# A minibinder for the UPF0102 protein CO173_00725

The target is UPF0102 protein CO173_00725, from the Parcubacteria group.

Target sequence: MDLRRIFGNKAEDLTAKYLQNKGLKIIAKQYRSRFGEIDLIALDGSEVVFVEVKARKTSDFGFPEESVTASKIEKIIAVGDKFLKEKNWLLKPWRIDVVAITFGKTELEFNHIEGVGE

Starting binder: QRKKDNFRFVFHPPDYKEQVKSIKEKIKKVKEDDDDDDDDDEKKKKKKIKSLKSQLALIIEIYKFFEFIRELDQ

Predicted complex (target, then binder):
Amino acid sequence: MDLRRIFGNKAEDLTAKYLQNKGLKIIAKQYRSRFGEIDLIALDGSEVVFVEVKARKTSDFGFPEESVTASKIEKIIAVGDKFLKEKNWLLKPWRIDVVAITFGKTELEFNHIEGVGE
Amino acid sequence: QRKKDNFRFVFHPPDYKEQVKSIKEKIKKVKEDDDDDDDDDEKKKKKKIKSLKSQLALIIEIYKFFEFIRELDQ
Repeated sequence: MDLRRIFGNKAEDLTAKYLQNKGLKIIAKQYRSRFGEIDLIALDGSEVVFVEVKARKTSDFGFPEESVTASKIEKIIAVGDKFLKEKNWLLKPWRIDVVAITFGKTELEFNHIEGVGE
Repeated sequence: QRKKDNFRFVFHPPDYKEQVKSIKEKIKKVKEDDDDDDDDDEKKKKKKIKSLKSQLALIIEIYKFFEFIRELDQ
């Protein structure tokens, strides 16, 4: 098992609990298609939320980026469209969120940006 | 419009058990406040307990995450 994959899974689980604490319902994790993968899918009331999780140590050079590249947004939309079609939810409102986790030995910070990329 | 929300947690080793205990005691207190028969109060009580349980779950998961990170640094 790749340690990077294990770490990513832990960051996603932590993010799921964070979002549940904010009132969202987690309905899928690591949803895949031939176009890519969405880390988490949640419901915020009637709105479908596709969530990208980013995690970085405070000792890493640079800051956790809260933005998502246009290429990644396009992949999330393609995968999300497949998810919506499978659920017969094409008429539901949806958005893309980013949750950036910054951590060190004794601190942890969530930065949650709703509605990236329009 | 984008919305930004920030939540910061500082892990202090002796505080974890006390934080968990404090939240569990809050849940117990809400359950023991049985002085009102109004249906709206019962719904508010249930919502409060759900919120506290969700907060407890988050704190426990944060602790597990730090334990995992510390093991990786070995």

Every structure and binding outcome here is a computed prediction, not a measurement.

## D5E, F9I, L58M and F65E

Binder D5 forms a salt bridge with target K22, and F9 pairs its backbone with target L108. On the binder's second helix, L58 rests on target K17, Y18 and N21, and F65 covers target F7, K10, L14, F103 and L108.

The sequence containing these mutations is predicted to bind far more loosely, with no reliable pose. Placing a charge in the largely nonpolar site of F65 is a plausible cause, though not an isolated one.

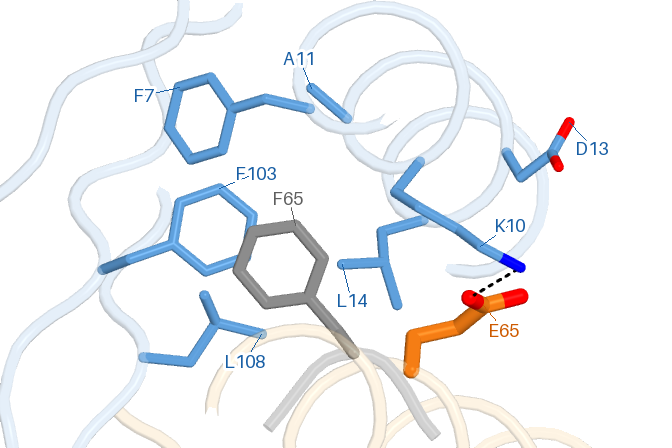
F65E near target F7, L14 and F103, with the old side chain gray, the new one orange and target residues blue. These views use one predicted model apiece and draw its polar contacts as dashes; the discussion ignores those that don't recur across predictions.

## R2N, N6D, S54G and R70K

N6, in the binder's strand, hydrogen-bonds to target E109 and N111, and helical S54 to the backbone of target N21. Both arginines make little or no contact.

With these mutations, predicted affinity is lower, and the pose is uncertain. Aspartate may be repelled by target E109, while glycine may loosen the helix.

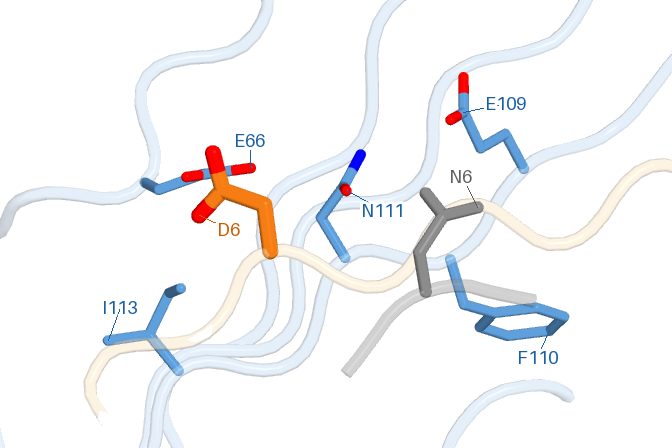
N6D, laid onto the earlier design's pose, near target E109 and N111.

## N6R, R8Y, F65L and F66Y

Binder N6 and R8 both lie against target E109. F65 occupies its nonpolar site, and F66 lines target residues 105 to 108.

The computed result is much weaker binding. No dependable pose emerges, so damage at the strand cannot be separated from damage at the helix.

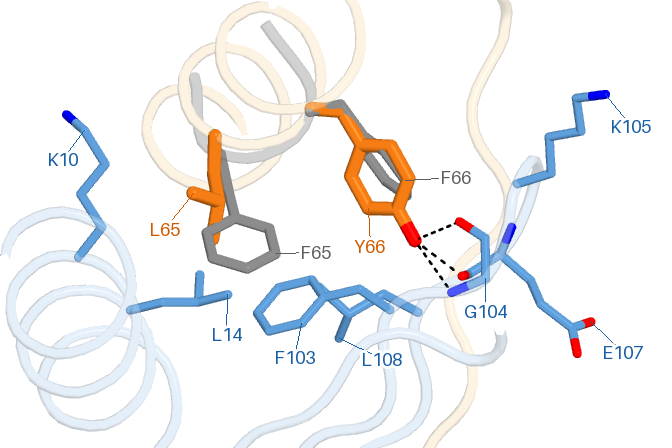
F66Y and F65L near target L14, F103, K105 and L108.

## K4H, F7L, V10K and F11R

Binder K4 touches target I113. Along the binder's strand, F7 meets target Y18 and F110, V10 grazes target T106 and E107, and F11 pairs with the backbone of target T106.

This variant is predicted to be on par with the best design so far and is set aside. Its contacts persist, and R11 adds a hydrogen bond to the backbone of target K105. Pairing through the backbone probably makes these side chains replaceable.

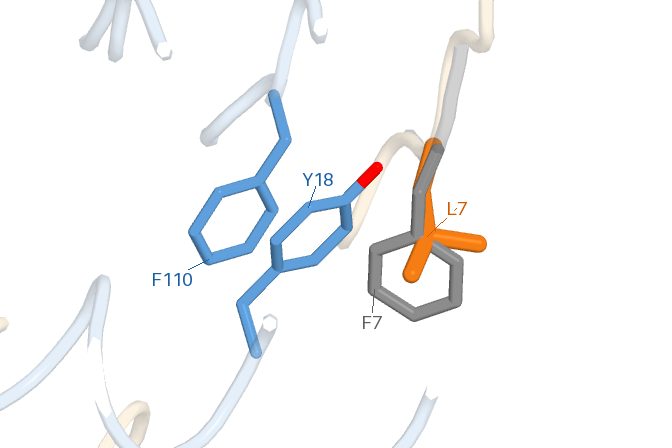
F7L beside target Y18 and F110.

## F7N, L58F and I69V

Binder F7 and L58 share target Y18, while I69 sits on target F7 and F103.

These mutations leave predicted binding about where it was and are not kept. N7 pairs with target H112 instead of F110, F58 extends to target L14 and F110, and V69 retains both partners. Losses such as the hydrogen bond from binder S54 may offset the added packing.

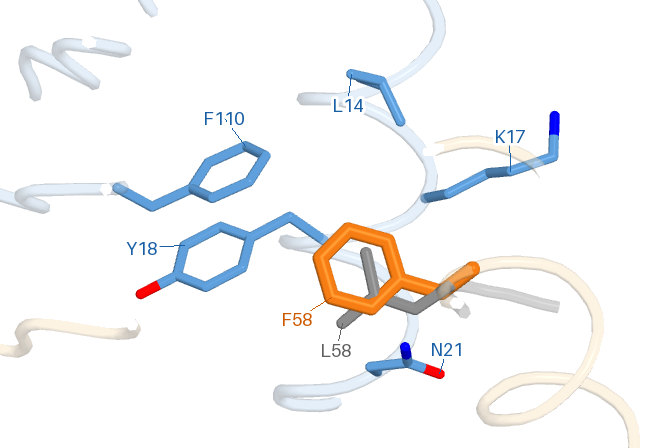
L58F among target L14, K17, Y18, N21 and F110.

## N6L, I62A and L72N

Binder N6 hydrogen-bonds to target E109 and N111. In the helix, I62 touches target L14, and L72 target L3.

Relative to the best design so far, the modelled interaction is stronger, and all three mutations carry forward. L6 lies on target N111, A62 only skims target L14 and L108, and N72 still meets target L3. The strand pairing has slid by two residues: binder positions 5, 7, 9 and 11 now face target E114, H112, F110 and L108. This register may let strand and helix fit together better, but no single mutation can be credited.

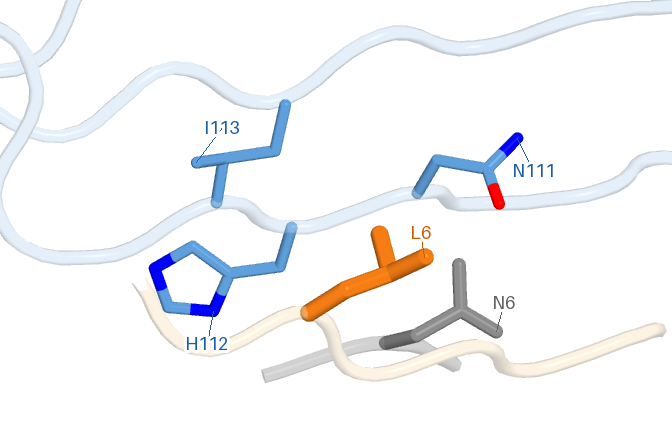
N6L near target N111, H112 and I113, with the old binder laid onto the new pose.

## Q1K, K4F, H12K and L58Y

Q1, K4 and H12 lie in binder loops, with H12 brushing target T106 and E107. L58 contacts target K17, Y18 and N21.

This sequence is predicted to bind much more loosely and has no trustworthy pose. Burying a tyrosine hydroxyl could be costly, but there are no contacts to confirm it.

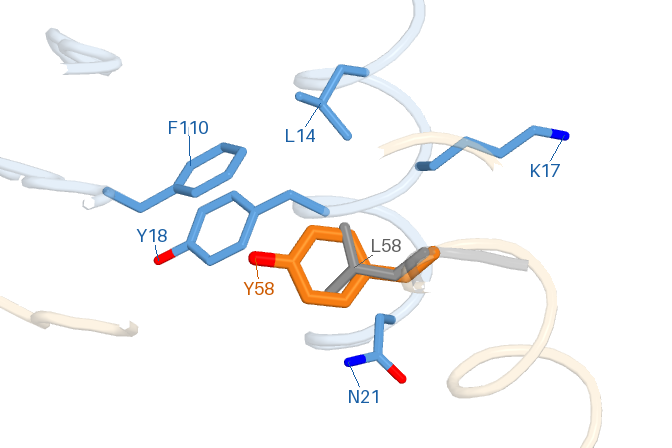
L58Y near target L14, Y18 and F110.

## F65L and F66Y

Binder F65 spans target F7, K10, A11, L14, F103 and L108, while F66 touches target K105 and L108.

Once this pair is in the sequence, affinity is expected to be far lower. L65 loses target F7, A11 and L108, and Y66 trades its packing for a hydrogen bond to the backbone of target K105. Leucine probably underfills a site suited to a broad, flat ring.

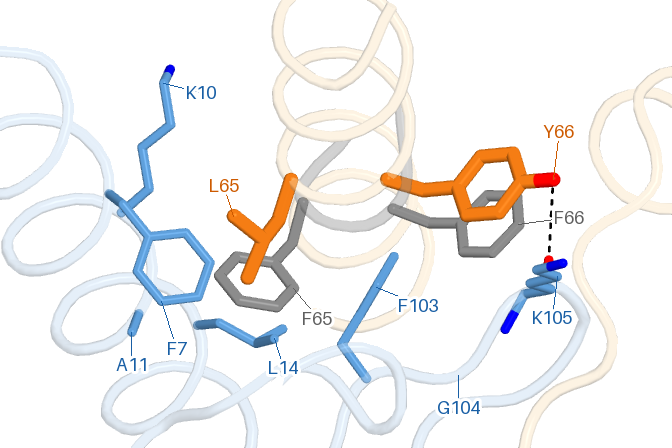
F65L and F66Y near target F7, A11, L14 and K105.

## P13N, F65M and I69W

P13, in the binder's first helix, touches target T106 and E107. Binder F65 and I69 share target F7 and F103.

The calculation gives weaker binding. The pose shifts, N13 has no lasting contact, M65 loses target L108, and W69 extends to target K57 and G104. The bulky tryptophan may displace a helix already missing its anchoring ring.

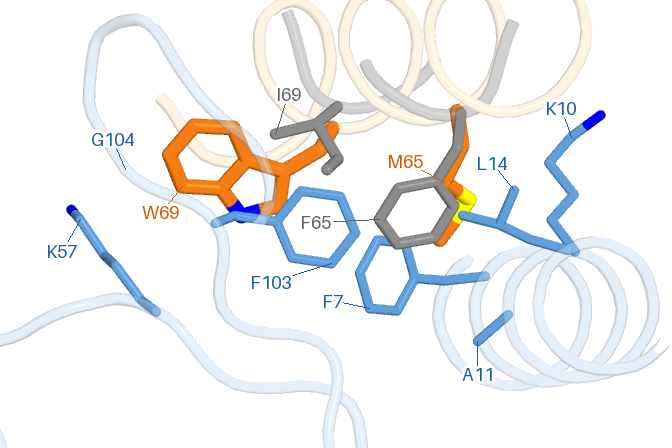
F65M and I69W near target F7, L14, K57 and F103.

## F11Y, A62L and F65A

Binder F11 pairs with target L108, A62 skims target L14 and L108, and F65 fills the neighboring site.

The variant is predicted to be a poorer binder than the best design so far. In a shifted pose, Y11 pairs with target T106, L62 reaches target L14, L108 and F110, and A65 keeps only target L14. Bulk at position 62 apparently cannot replace the ring at 65.

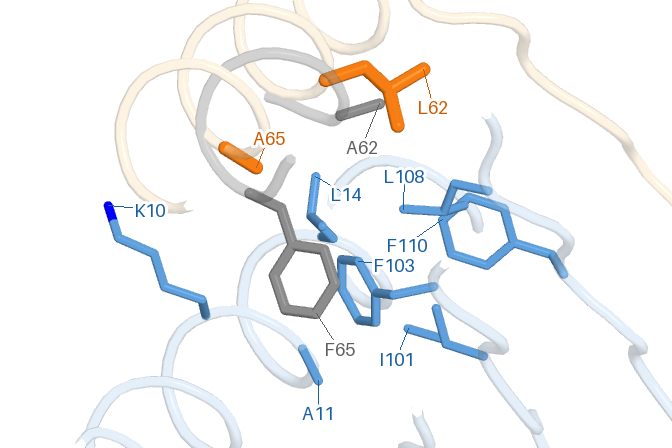
F65A and A62L near target L14, F103, L108 and F110.

## F9M and E61Q

Binder F9 both pairs with and leans on target F110. E61 touches target L14 and K17, close to the like charge of target D13.

These mutations shift predicted binding unfavorably. M9 keeps its pairing and adds target Y18, and Q61 removes the repulsion, so the local contacts offer little explanation. Elsewhere, binder K4 loses target I113 and F65 loses target L108, which may contribute.

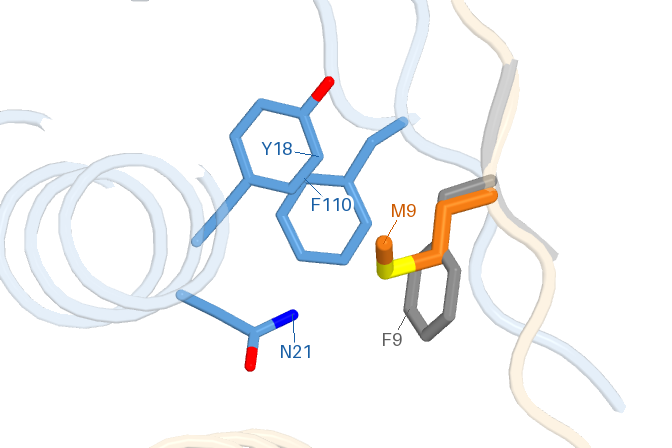
F9M beside target Y18, N21 and F110.

## P14A and D73E

Binder P14 grazes target T106, and D73, just beyond the second helix, forms a salt bridge with target K57.

The pair makes the modelled interaction stronger and is kept. A14 has no stable contact, E73 only brushes target K57 and F103, and binder F7 gains packing against target H112. These contacts do not clearly explain the gain, but the salt bridge appears dispensable.

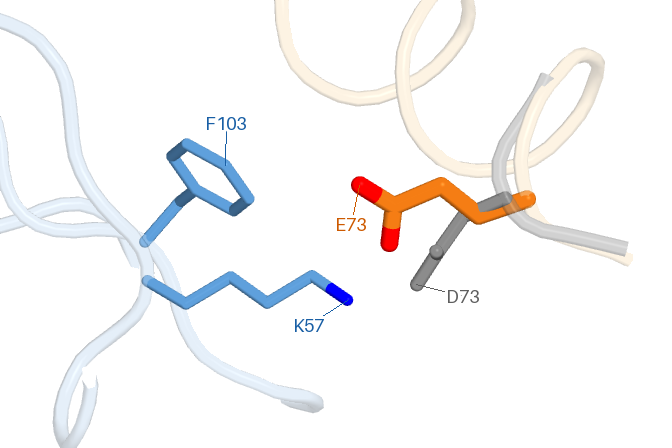
D73E near target K57 and F103.

## D5G, F7N, L58F and E73M

Binder D5 pairs with target E114 despite their like charges, and binder F7 contacts target K22, H112 and E114. L58 rests on target K17, Y18 and N21, while E73 is scarcely engaged.

The sequence containing all four is predicted to bind more tightly and becomes the best design so far. G5 and N7 preserve the backbone pairing, F58 adds target L14 and F110, and M73 reaches target F7. Less repulsion and more nonpolar packing probably help. F7N and L58F brought no net gain earlier alongside I69V, so their value may depend on context.

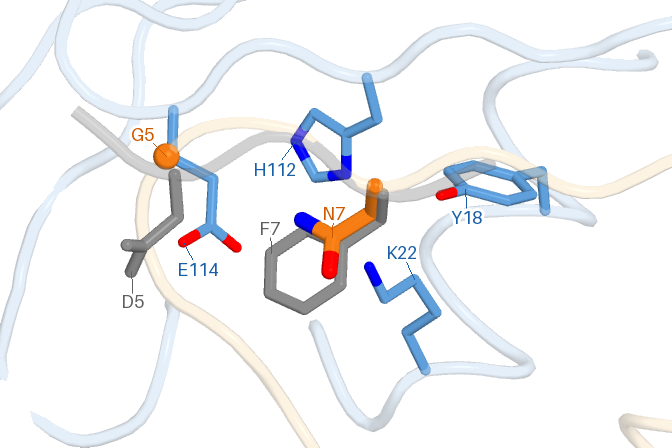
F7N and D5G near target K22, H112 and E114.

## K4G, S54G, A62S and M73N

Binder K4, S54 and A62 make only glancing contacts, whereas M73 lies on target F7.

With these mutations, expected affinity is lower. G4 loses contact, G54 and S62 remain marginal, and N73 leaves target F7. The salt bridge from binder R2 to target D44 also disappears. Lost nonpolar packing and a less stable helix are plausible causes.

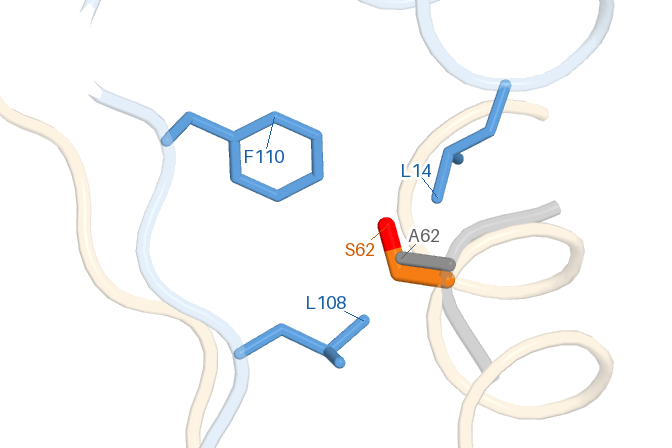
A62S near target L14, L108 and F110.

## V30A and S54M

V30, in the binder's first helix, has no persistent target contact, and S54 skims target Q20 and N21.

Computed binding is essentially unaltered, and neither mutation is kept. M54 stays peripheral. Binder R2 again loses its bridge to target D44, suggesting that this bridge contributes little.

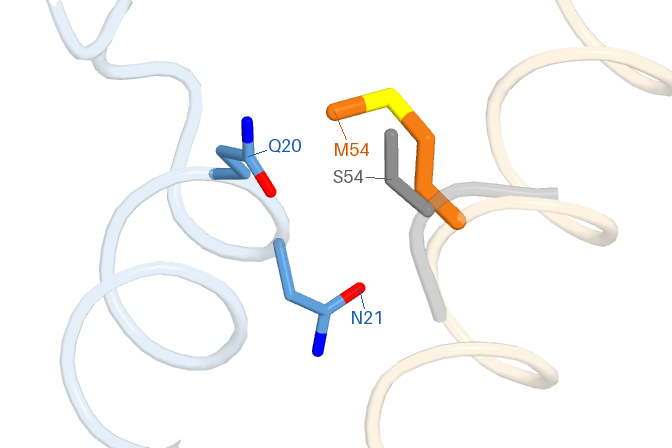
S54M beside target Q20 and N21.

## A57D, F65L and F68W

Along the binder's helix, A57 touches target K17, F65 fills its site, and F68 covers target L3, I6, F7 and K10.

The prediction is a poorer binder. D57 gains a salt bridge to target K17 and W68 keeps the same partners, but L65 again loses target F7, A11 and L108. The new charge pair seemingly cannot repay that loss.

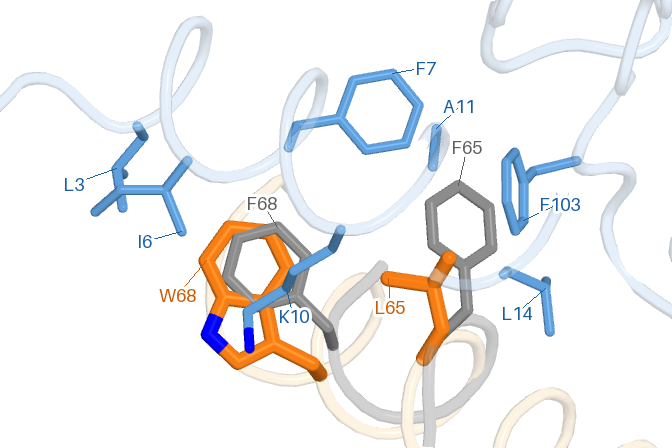
F65L and F68W near target L3, I6, F7, K10 and L14.

## A57S and F66M

Binder A57 meets target K17, and F66 runs along target residues 105 to 108.

These mutations leave modelled binding about where it was and are not adopted. S57 hydrogen-bonds to target K17, M66 retains target E107 and L108, and binder H12 and P13 pick up target T106. Position 66 seems more forgiving than 65.

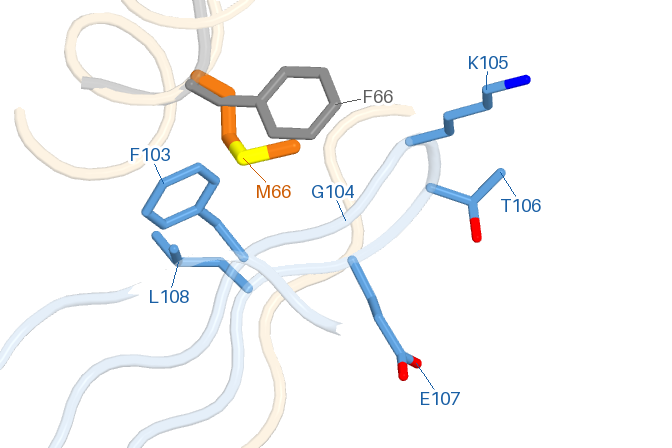
F66M along target residues F103 to L108.

## S54M, F66Y and F68W

Binder S54 lies at the rim near target N21, F66 along target residues 105 to 108, and F68 against the target's first helix.

The predicted interaction is neither clearly stronger nor weaker, so the best design so far stands. Y66 hydrogen-bonds to the backbone of target G104 and K105, while M54 and W68 keep their predecessors' partners. Tolerance of F66Y and F68W here points to F65L as the likely liability in the earlier combinations.

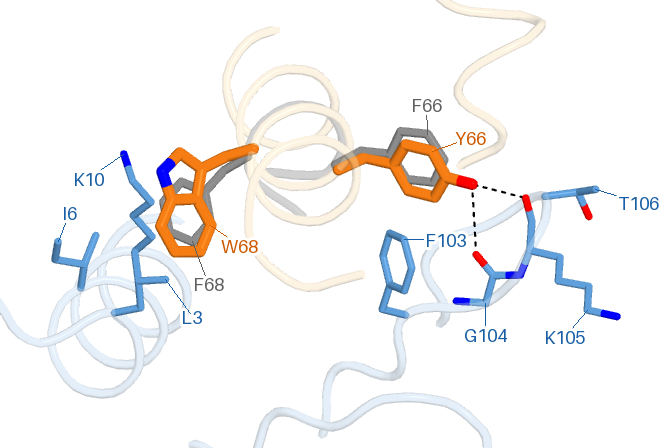
F66Y and F68W near target L3, I6, G104 and K105.

## K4S, R8Y, F9L and F58T

Binder K4 grazes target E114, R8 forms a salt bridge with target E109, and F9 pairs with target F110. F58 spans target L14, K17, Y18, N21 and F110.

This sequence is predicted to bind far more loosely, without a reliable pose. Removing two rings around target F110 together with the arginine's charge probably weakens both strand and helix.

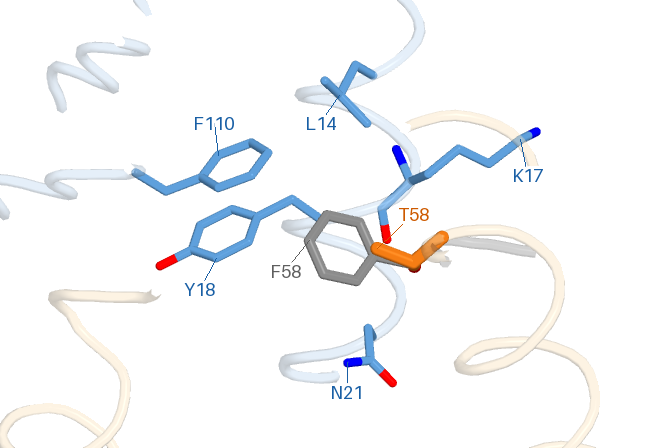
F58T among target L14, K17, Y18, N21 and F110.

## The resulting design

The best design overall carries D5G, N6L, F7N, P14A, L58F, I62A, L72N and D73M. It is predicted to bind far better than the starting binder, through a confidently modelled interface.

Final sequence: QRKKGLNRFVFHPADYKEQVKSIKEKIKKVKEDDDDDDDDDEKKKKKKIKSLKSQLAFIIEAYKFFEFIRENMQ

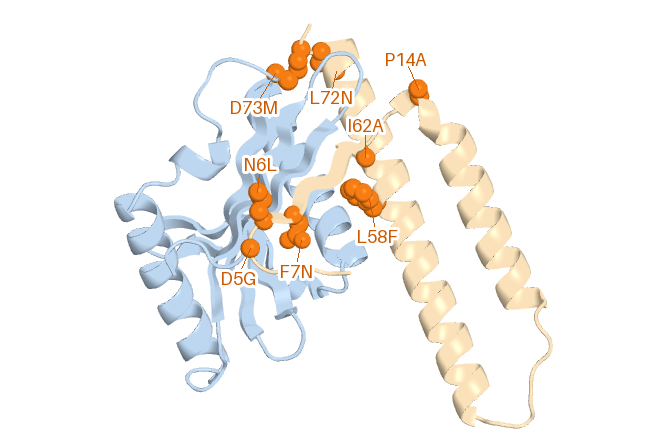
The final complex, with the target pale blue, the binder pale orange and side chains that differ from the start as orange spheres.

## What this target wants from a binder

The predictions favor a strand that pairs with the target's strand, beside a helix that covers its nonpolar surface. Binder positions 5, 7, 9 and 11 make backbone hydrogen bonds with target E114, H112, F110 and L108. Small, uncharged residues suffice at 5 and 7. The favored strand also places leucine at 6 on target I113, arginine at 8 by target E109, and phenylalanines at 9 and 11.

On the helix, the clearest preference is phenylalanine at 65, against target F7, K10, A11, L14 and L108. Every variant replacing it has weaker predicted binding, although each carries other mutations too. Phenylalanine at 58, an aromatic ring at 68, isoleucine at 69 and methionine at 73 extend the packing. Alanine suffices at 62, and 66 accepts phenylalanine, methionine or tyrosine.

The predictions argue against shrinking or charging position 65, or trading its packing for polar contacts at the rim. More tentatively, they disfavor threonine or tyrosine at 58, tryptophan at 69, glycine at 54, aspartate at 6 and loss of the ring at 9.